Edits to an antibody Fv designed against Alistipes cytosine deaminase

The target was cytosine deaminase from Alistipes: MSVSSPMNSSAQPCRRIASNRLWTPRGIVRDPLVEVAEGGRILSVRSCGEPDRLPATEFYAGLLVPGFPSDCRAVFERLRAASASLSEQLPGLVRSDGVLVVISGLDYDTLRLTAQSRIRRL

The starting Fv, numbered sequentially along each chain, was: VH: QVQLVQSGAEVKKPGSSVKVSCKASGGSLINHELSWVRQAPGQGLEYLGWIIISSGETKYNEKFKGRVTITADKSTSTAYMELSSLRSEDTAVYYCARLPDLIYDPYDDFDYWGQGTMVTVSS VL: DVVMTQSPLSLPVTLGQPASISCRSSQSLDAYGFVGPFYWFQQRPGQSPRRLIYKVSNRDSGVPDRFSGSGSGTDFTLKISRVEAEDVGVYYCMQALEFPDTFGQGTKLEIK

Backbone model:
Amino acid sequence: MSVSSPMNSSAQPCRRIASNRLWTPRGIVRDPLVEVAEGGRILSVRSCGEPDRLPATEFYAGLLVPGFPSDCRAVFERLRAASASLSEQLPGLVRSDGVLVVISGLDYDTLRLTAQSRIRRL
Amino acid sequence: QVQLVQSGAEVKKPGSSVKVSCKASGGSLINHELSWVRQAPGQGLEYLGWIIISSGETKYNEKFKGRVTITADKSTSTAYMELSSLRSEDTAVYYCARLPDLIYDPYDDFDYWGQGTMVTVSS
Amino acid sequence: DVVMTQSPLSLPVTLGQPASISCRSSQSLDAYGFVGPFYWFQQRPGQSPRRLIYKVSNRDSGVPDRFSGSGSGTDFTLKISRVEAEDVGVYYCMQALEFPDTFGQGTKLEIK
């Protein structure tokens, strides 16, 4: 039986977003399907191997990062210039009032930024 | 049928070690974080760490790092928790459990607990 | 570690009356853009714990509708609209946002 959004939930997803990876404070989720409420809050995360078969789903290649600082381009440029490891930096950077971004052009095993790394605010 | 079945009760002396087993059956339990949690008599729940049986990956509560070792035997779908340098305050029921995490999968978001293993540390 | 503080720790209730249990976390559980990785467990006498409420307000399968959860940020509440004899036990809140998972001290519900 298919299960929609959690029963009795008052929040409904505004967007359904898939990507290659999701950063969380407890670890990296592979092939995430993320349901996002108004205001960018994550309602649910699941792993989905074929996200392009789901209706009304946006796909962005890269690493999803919830709670990224809202001045995200300036912060990202400093991190990229330093070839920073996101695994070391994100716990101290993410904020409850941050935004959802996707970061591309990085090695998913090391999460180290390169000159080719890019960021997009979602 | 999905279940977590633990080894039987143990009585240990201070300074020794105990190793508790937890056999996972069904529900793809071997692919999920299996957590170890303990409860001293009349007390609350305390988290020790987790293992994923299929990969052997572990993570430990820093409070117990150095005294707790969590291992697995993939061929028998069994996790083990070993606690060394036992003291009287380690007397507790030890549980293995599949606890909730940040990942929500509506087809596989269920709570499972072993029956518990009483470990008594006394001279 | 995230500290979870429950109140009351002892809750004697008359059968049929409502009960309410509060849990406060030492930091917001809405951090990092996630919605409440916050849970309520019930442990009946002599049994292993079982999950009652997941993600703040969702009842697990088989949990009576007299149980409800609410809250956000740092403040969460479990309510029982009409306490029944089978509700006797200890109730624990738990957070799963930051490792390690941490539990409240427990609230012992008794029929007076």

All structures and outcomes described here came from computational prediction, and none from measurement.

The first candidate, light Y32Q/G33P, was predicted to impair binding relative to the start. It removed an aromatic ring and a flexible glycine from CDR-L1. Neither it nor the start was placed reliably on the target, so contacts could not explain the difference. The start remained the working design.

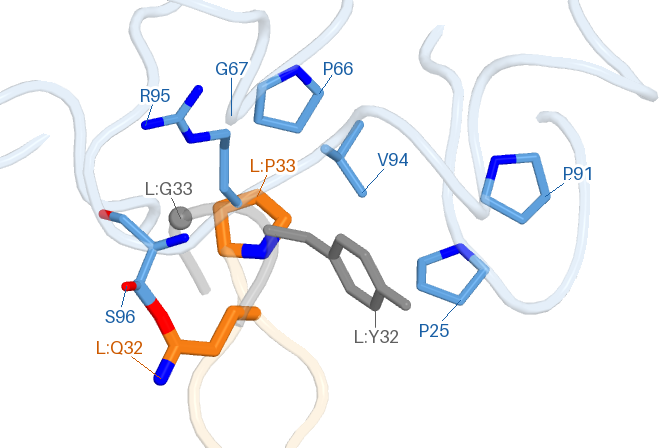
Light Y32Q/G33P near target P25, P66 and V94, with old side chains gray, new ones orange and target residues blue. In every panel, a dashed line is a polar contact in that particular model; the description keeps to bonds found in a majority of the models.

Heavy L102N/P106I, in CDR-H3, was also inferior by the score and was dropped. The binding mode stayed uncertain, leaving no structural basis for blaming either edit.

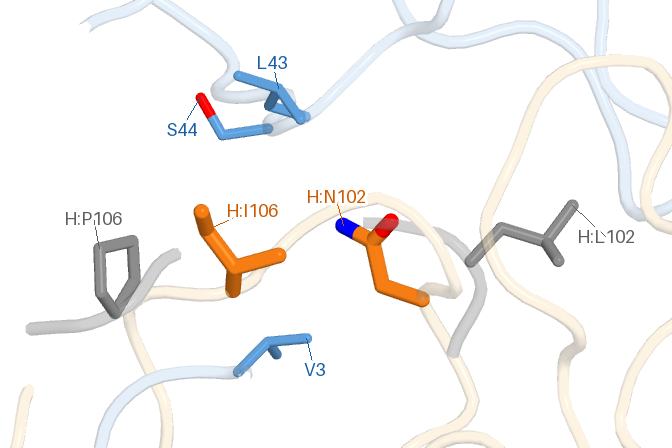
Heavy L102N/P106I near target V3, L43 and S44, with the old binder overlaid on the new pose.

Heavy Y104E was predicted to improve binding and became the working design. The Fv now adopted a defined pose, in which the new CDR-H3 glutamate only grazed target V45. So slight a contact did not account for the gain.

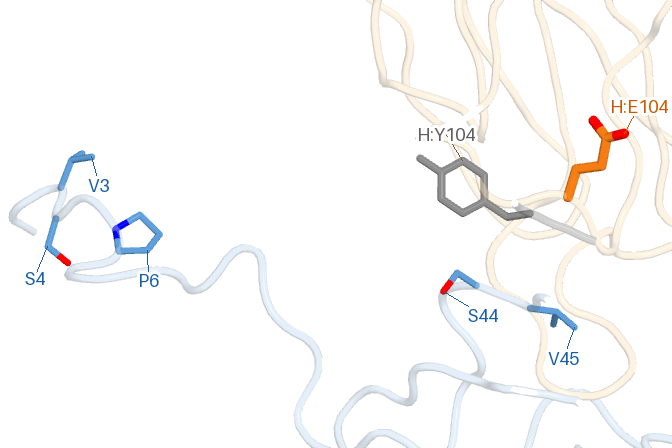
Heavy Y104E near target V3, S4, P6, S44 and V45.

Heavy I103K/P106D was far superior by the score, and both edits were carried forward. Heavy I103 had rested against target V29 and V45, whereas the lysine lay along R26, G27 and V29, as its long aliphatic stem would allow. Heavy position 106 made no persistent contact before or after, but neighboring heavy D105 gained packing against target S44 and hydrogen bonds to the V45 backbone from both its main chain and its side chain. Removing the proline may have freed the loop to meet this strand, although the two edits were not tested separately.

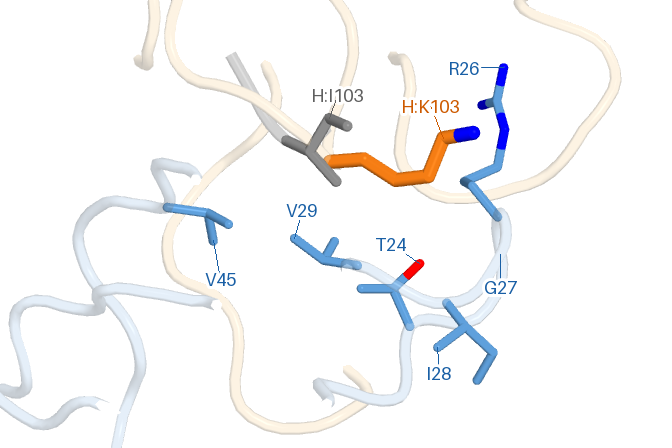
Heavy I103K near target R26, G27, V29 and V45.

Light D30E/Y32I was predicted to impair binding greatly and was discarded. Light D30 had lain against target R41 and hydrogen-bonded to it through the binder's backbone; the glutamate formed a salt bridge with R41 instead. Light Y32 had covered target W23, P25 and V94, while the isoleucine met V94, R95 and S96. The pose shifted, bringing heavy D106 against target R46 and separating light F99 from target R26. An aromatic ring plausibly suited the tryptophan and proline surface better than a branched chain, but either edit could have caused the decline.

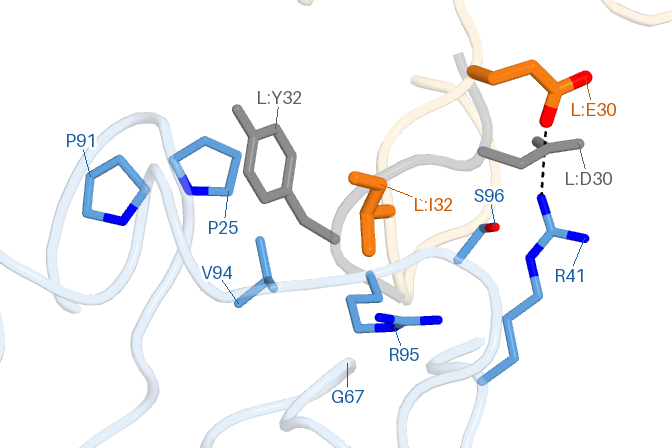
Light D30E/Y32I near target P25, R41, V94, R95 and S96.

Light D30Y/Y54P was far inferior to the working design by the score. Light D30 had engaged target R41, and the framework residue light Y54 had brushed target S2, but the candidate had no reliable placement. Losing a negative charge beside the arginine, or distorting the framework with proline, might have been responsible.

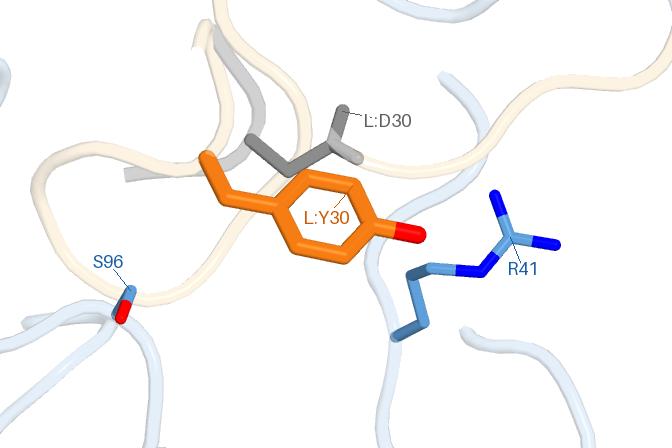
Light D30Y near target R41 and S96.

Light Y54F left predicted binding essentially unchanged and was not retained. The faint contact with target S2 disappeared, suggesting that neither it nor the tyrosine hydroxyl contributed much.

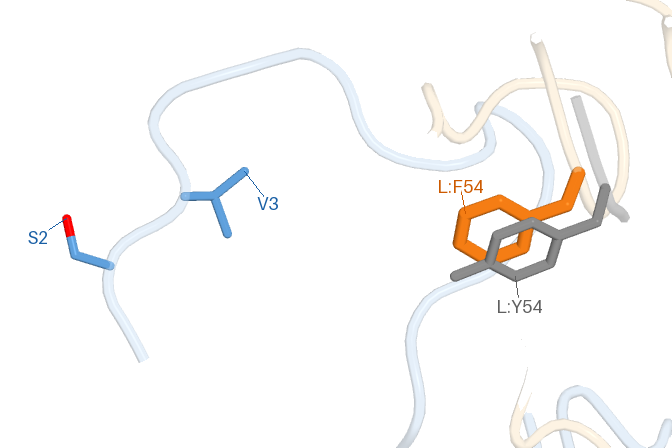
Light Y54F near target S2 and V3.

Heavy F110V was likewise about level by the score, and the working design stood. Neither side chain at this CDR-H3 position consistently reached the target. The hydrogen bond from the light D30 backbone to target R41 was lost, apparently at little cost.

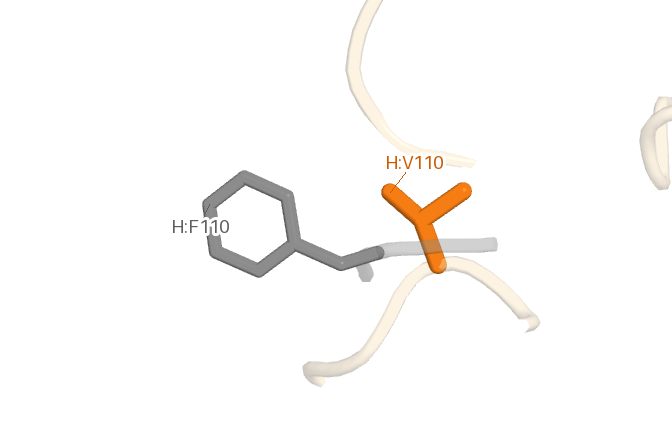
Heavy F110V, with the old binder overlaid on the new pose and no target residue close enough to draw.

Heavy K103Y/Y107E was predicted to impair binding severely and was set aside. It replaced the lysine lying along target R26, G27 and V29, together with a tyrosine at the fringe of target R46, and the pose became uncertain. A bulky ring may have fitted poorly where the flexible lysine had been, though its effect could not be separated from that of the added charge.

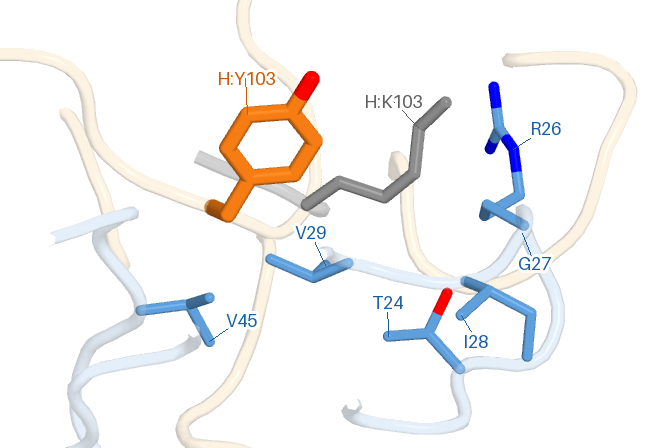
Heavy K103Y near target R26, G27 and V29, with the candidate overlaid on the earlier pose.

Light K55E, in CDR-L2, was much inferior by the score and was not kept. The lysine had only skimmed target L43 and S44, yet with glutamate the Fv had no dependable pose. Those light contacts did not explain so large an effect. One possibility was that another acid was poorly tolerated near the already acidic CDR-H3.

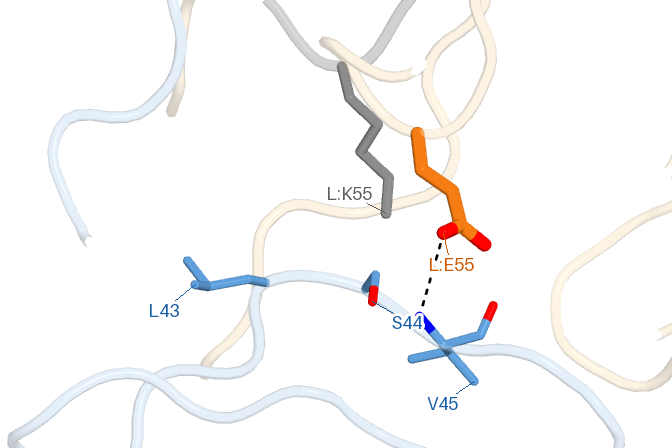
Light K55E near target L43, S44 and V45.

Light G33H was predicted to impair binding sharply and was rejected. The histidine preserved the glycine's main-chain hydrogen bond with target I42, added hydrogen bonds to the backbones of target G40 and G98, and pressed against R41, P66, G67 and S96. The bond from light D30 to target R41 was lost, but that loss had been tolerated with heavy F110V. The extra contacts thus gave no net benefit, perhaps because a side chain here crowded the site or strained a loop shape that favored glycine.

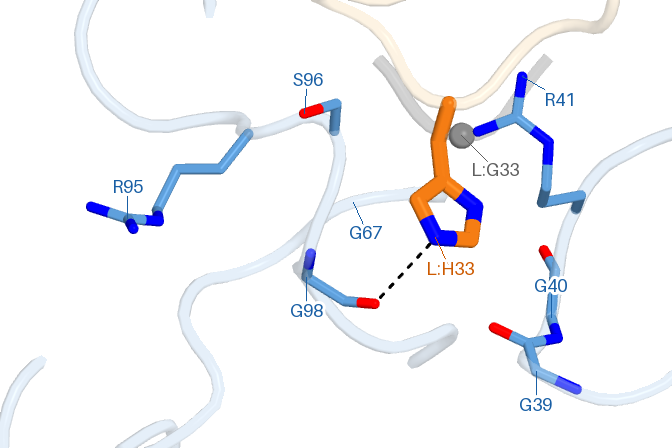
Light G33H near target G40, R41, G67, S96 and G98.

Heavy E104W/light G33Y also fell far below the working design by the score. The marginal contact of heavy E104 with target V45 and the backbone pairing of light G33 with target I42 gave way to an unresolved binding mode. This agreed with a poor tolerance for bulk at light position 33, although the tryptophan may have contributed.

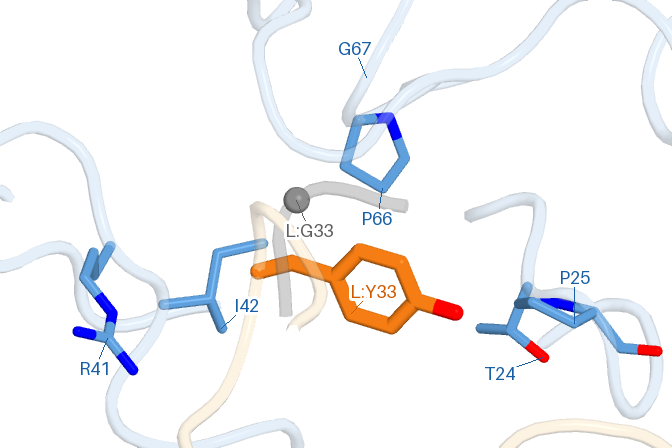
Light G33Y near target P25, R41, I42, P66 and G67.

Heavy E104Y/light Y54R made little difference to predicted binding and was not adopted. The restored heavy tyrosine leaned on target V29, where the glutamate had grazed V45, and the light arginine had no lasting contact in place of that with target S2. Unless the edits offset each other, the glutamate that had helped earlier was dispensable in this background.

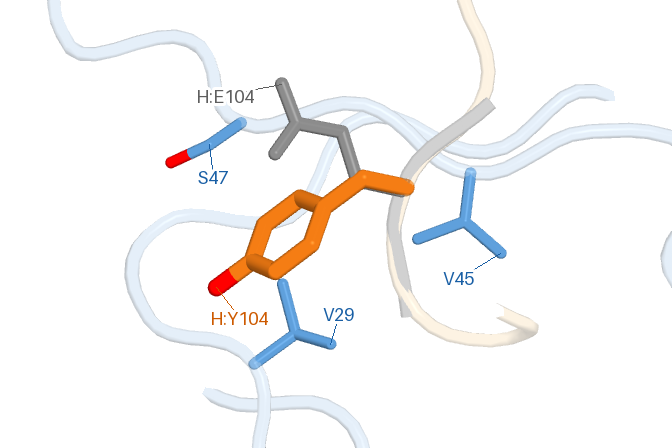
Heavy E104Y near target V29, V45 and S47.

Light P37F/A96I was predicted to improve binding, and both edits entered the working design. In CDR-L1, light P37 had made no stable contact, while the phenylalanine just reached target I42 and L43. In CDR-L3, light I96 kept the backbone hydrogen bond that alanine had made to target R26. Elsewhere, heavy L102 exchanged target P25 for T24, and light V35 settled against target R41 as the backbones of light D30 and F34 lost their hydrogen bonds to it. The larger hydrophobic side chains may have helped by adjusting nearby loops, but neither could be credited alone.

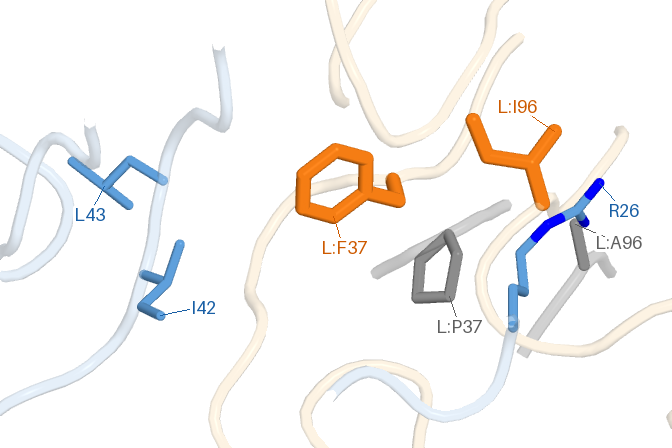
Light P37F/A96I near target R26, I42 and L43.

The best design overall combined heavy I103K/Y104E/P106D with light P37F/A96I. It was far superior to the start by the score and had a confidently modelled interface.

Its sequence was: VH: QVQLVQSGAEVKKPGSSVKVSCKASGGSLINHELSWVRQAPGQGLEYLGWIIISSGETKYNEKFKGRVTITADKSTSTAYMELSSLRSEDTAVYYCARLPDLKEDDYDDFDYWGQGTMVTVSS VL: DVVMTQSPLSLPVTLGQPASISCRSSQSLDAYGFVGFFYWFQQRPGQSPRRLIYKVSNRDSGVPDRFSGSGSGTDFTLKISRVEAEDVGVYYCMQILEFPDTFGQGTKLEIK

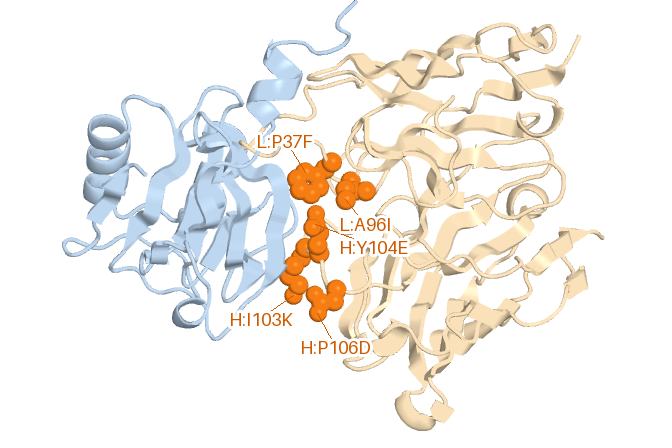
The final complex, with the target pale blue, the binder pale orange and side chains that differ from the start as orange spheres.

Taken together, the predictions favored a binder that paired with the target strand from R41 to R46 and covered the adjoining hydrophobic surface with aromatic rings. Light G33 and V35 made main-chain hydrogen bonds with target I42, and light K55 bonded to the backbone of target L43. Light Y32 covered target W23, P25 and V94, while light F34, which was never edited, sat among target L22, T24, P25, I42, V45 and P66. Target R26 was held by packing from heavy L102 and light F99, a hydrogen bond from the light I96 backbone and a salt bridge with light D101. A second acid, heavy D106, formed a salt bridge with target R46, and the flexible heavy K103 lay against target V29.

The predictions favored keeping glycine at light 33 and lysine at light 55, where histidine and glutamate, respectively, were each costly alone. On the weaker evidence of paired edits, they also favored an aromatic at light 32, larger hydrophobic residues at light 37 and 96, and lysine and aspartate at heavy 103 and 106, while arguing against proline at light 54 and tyrosine at heavy 103.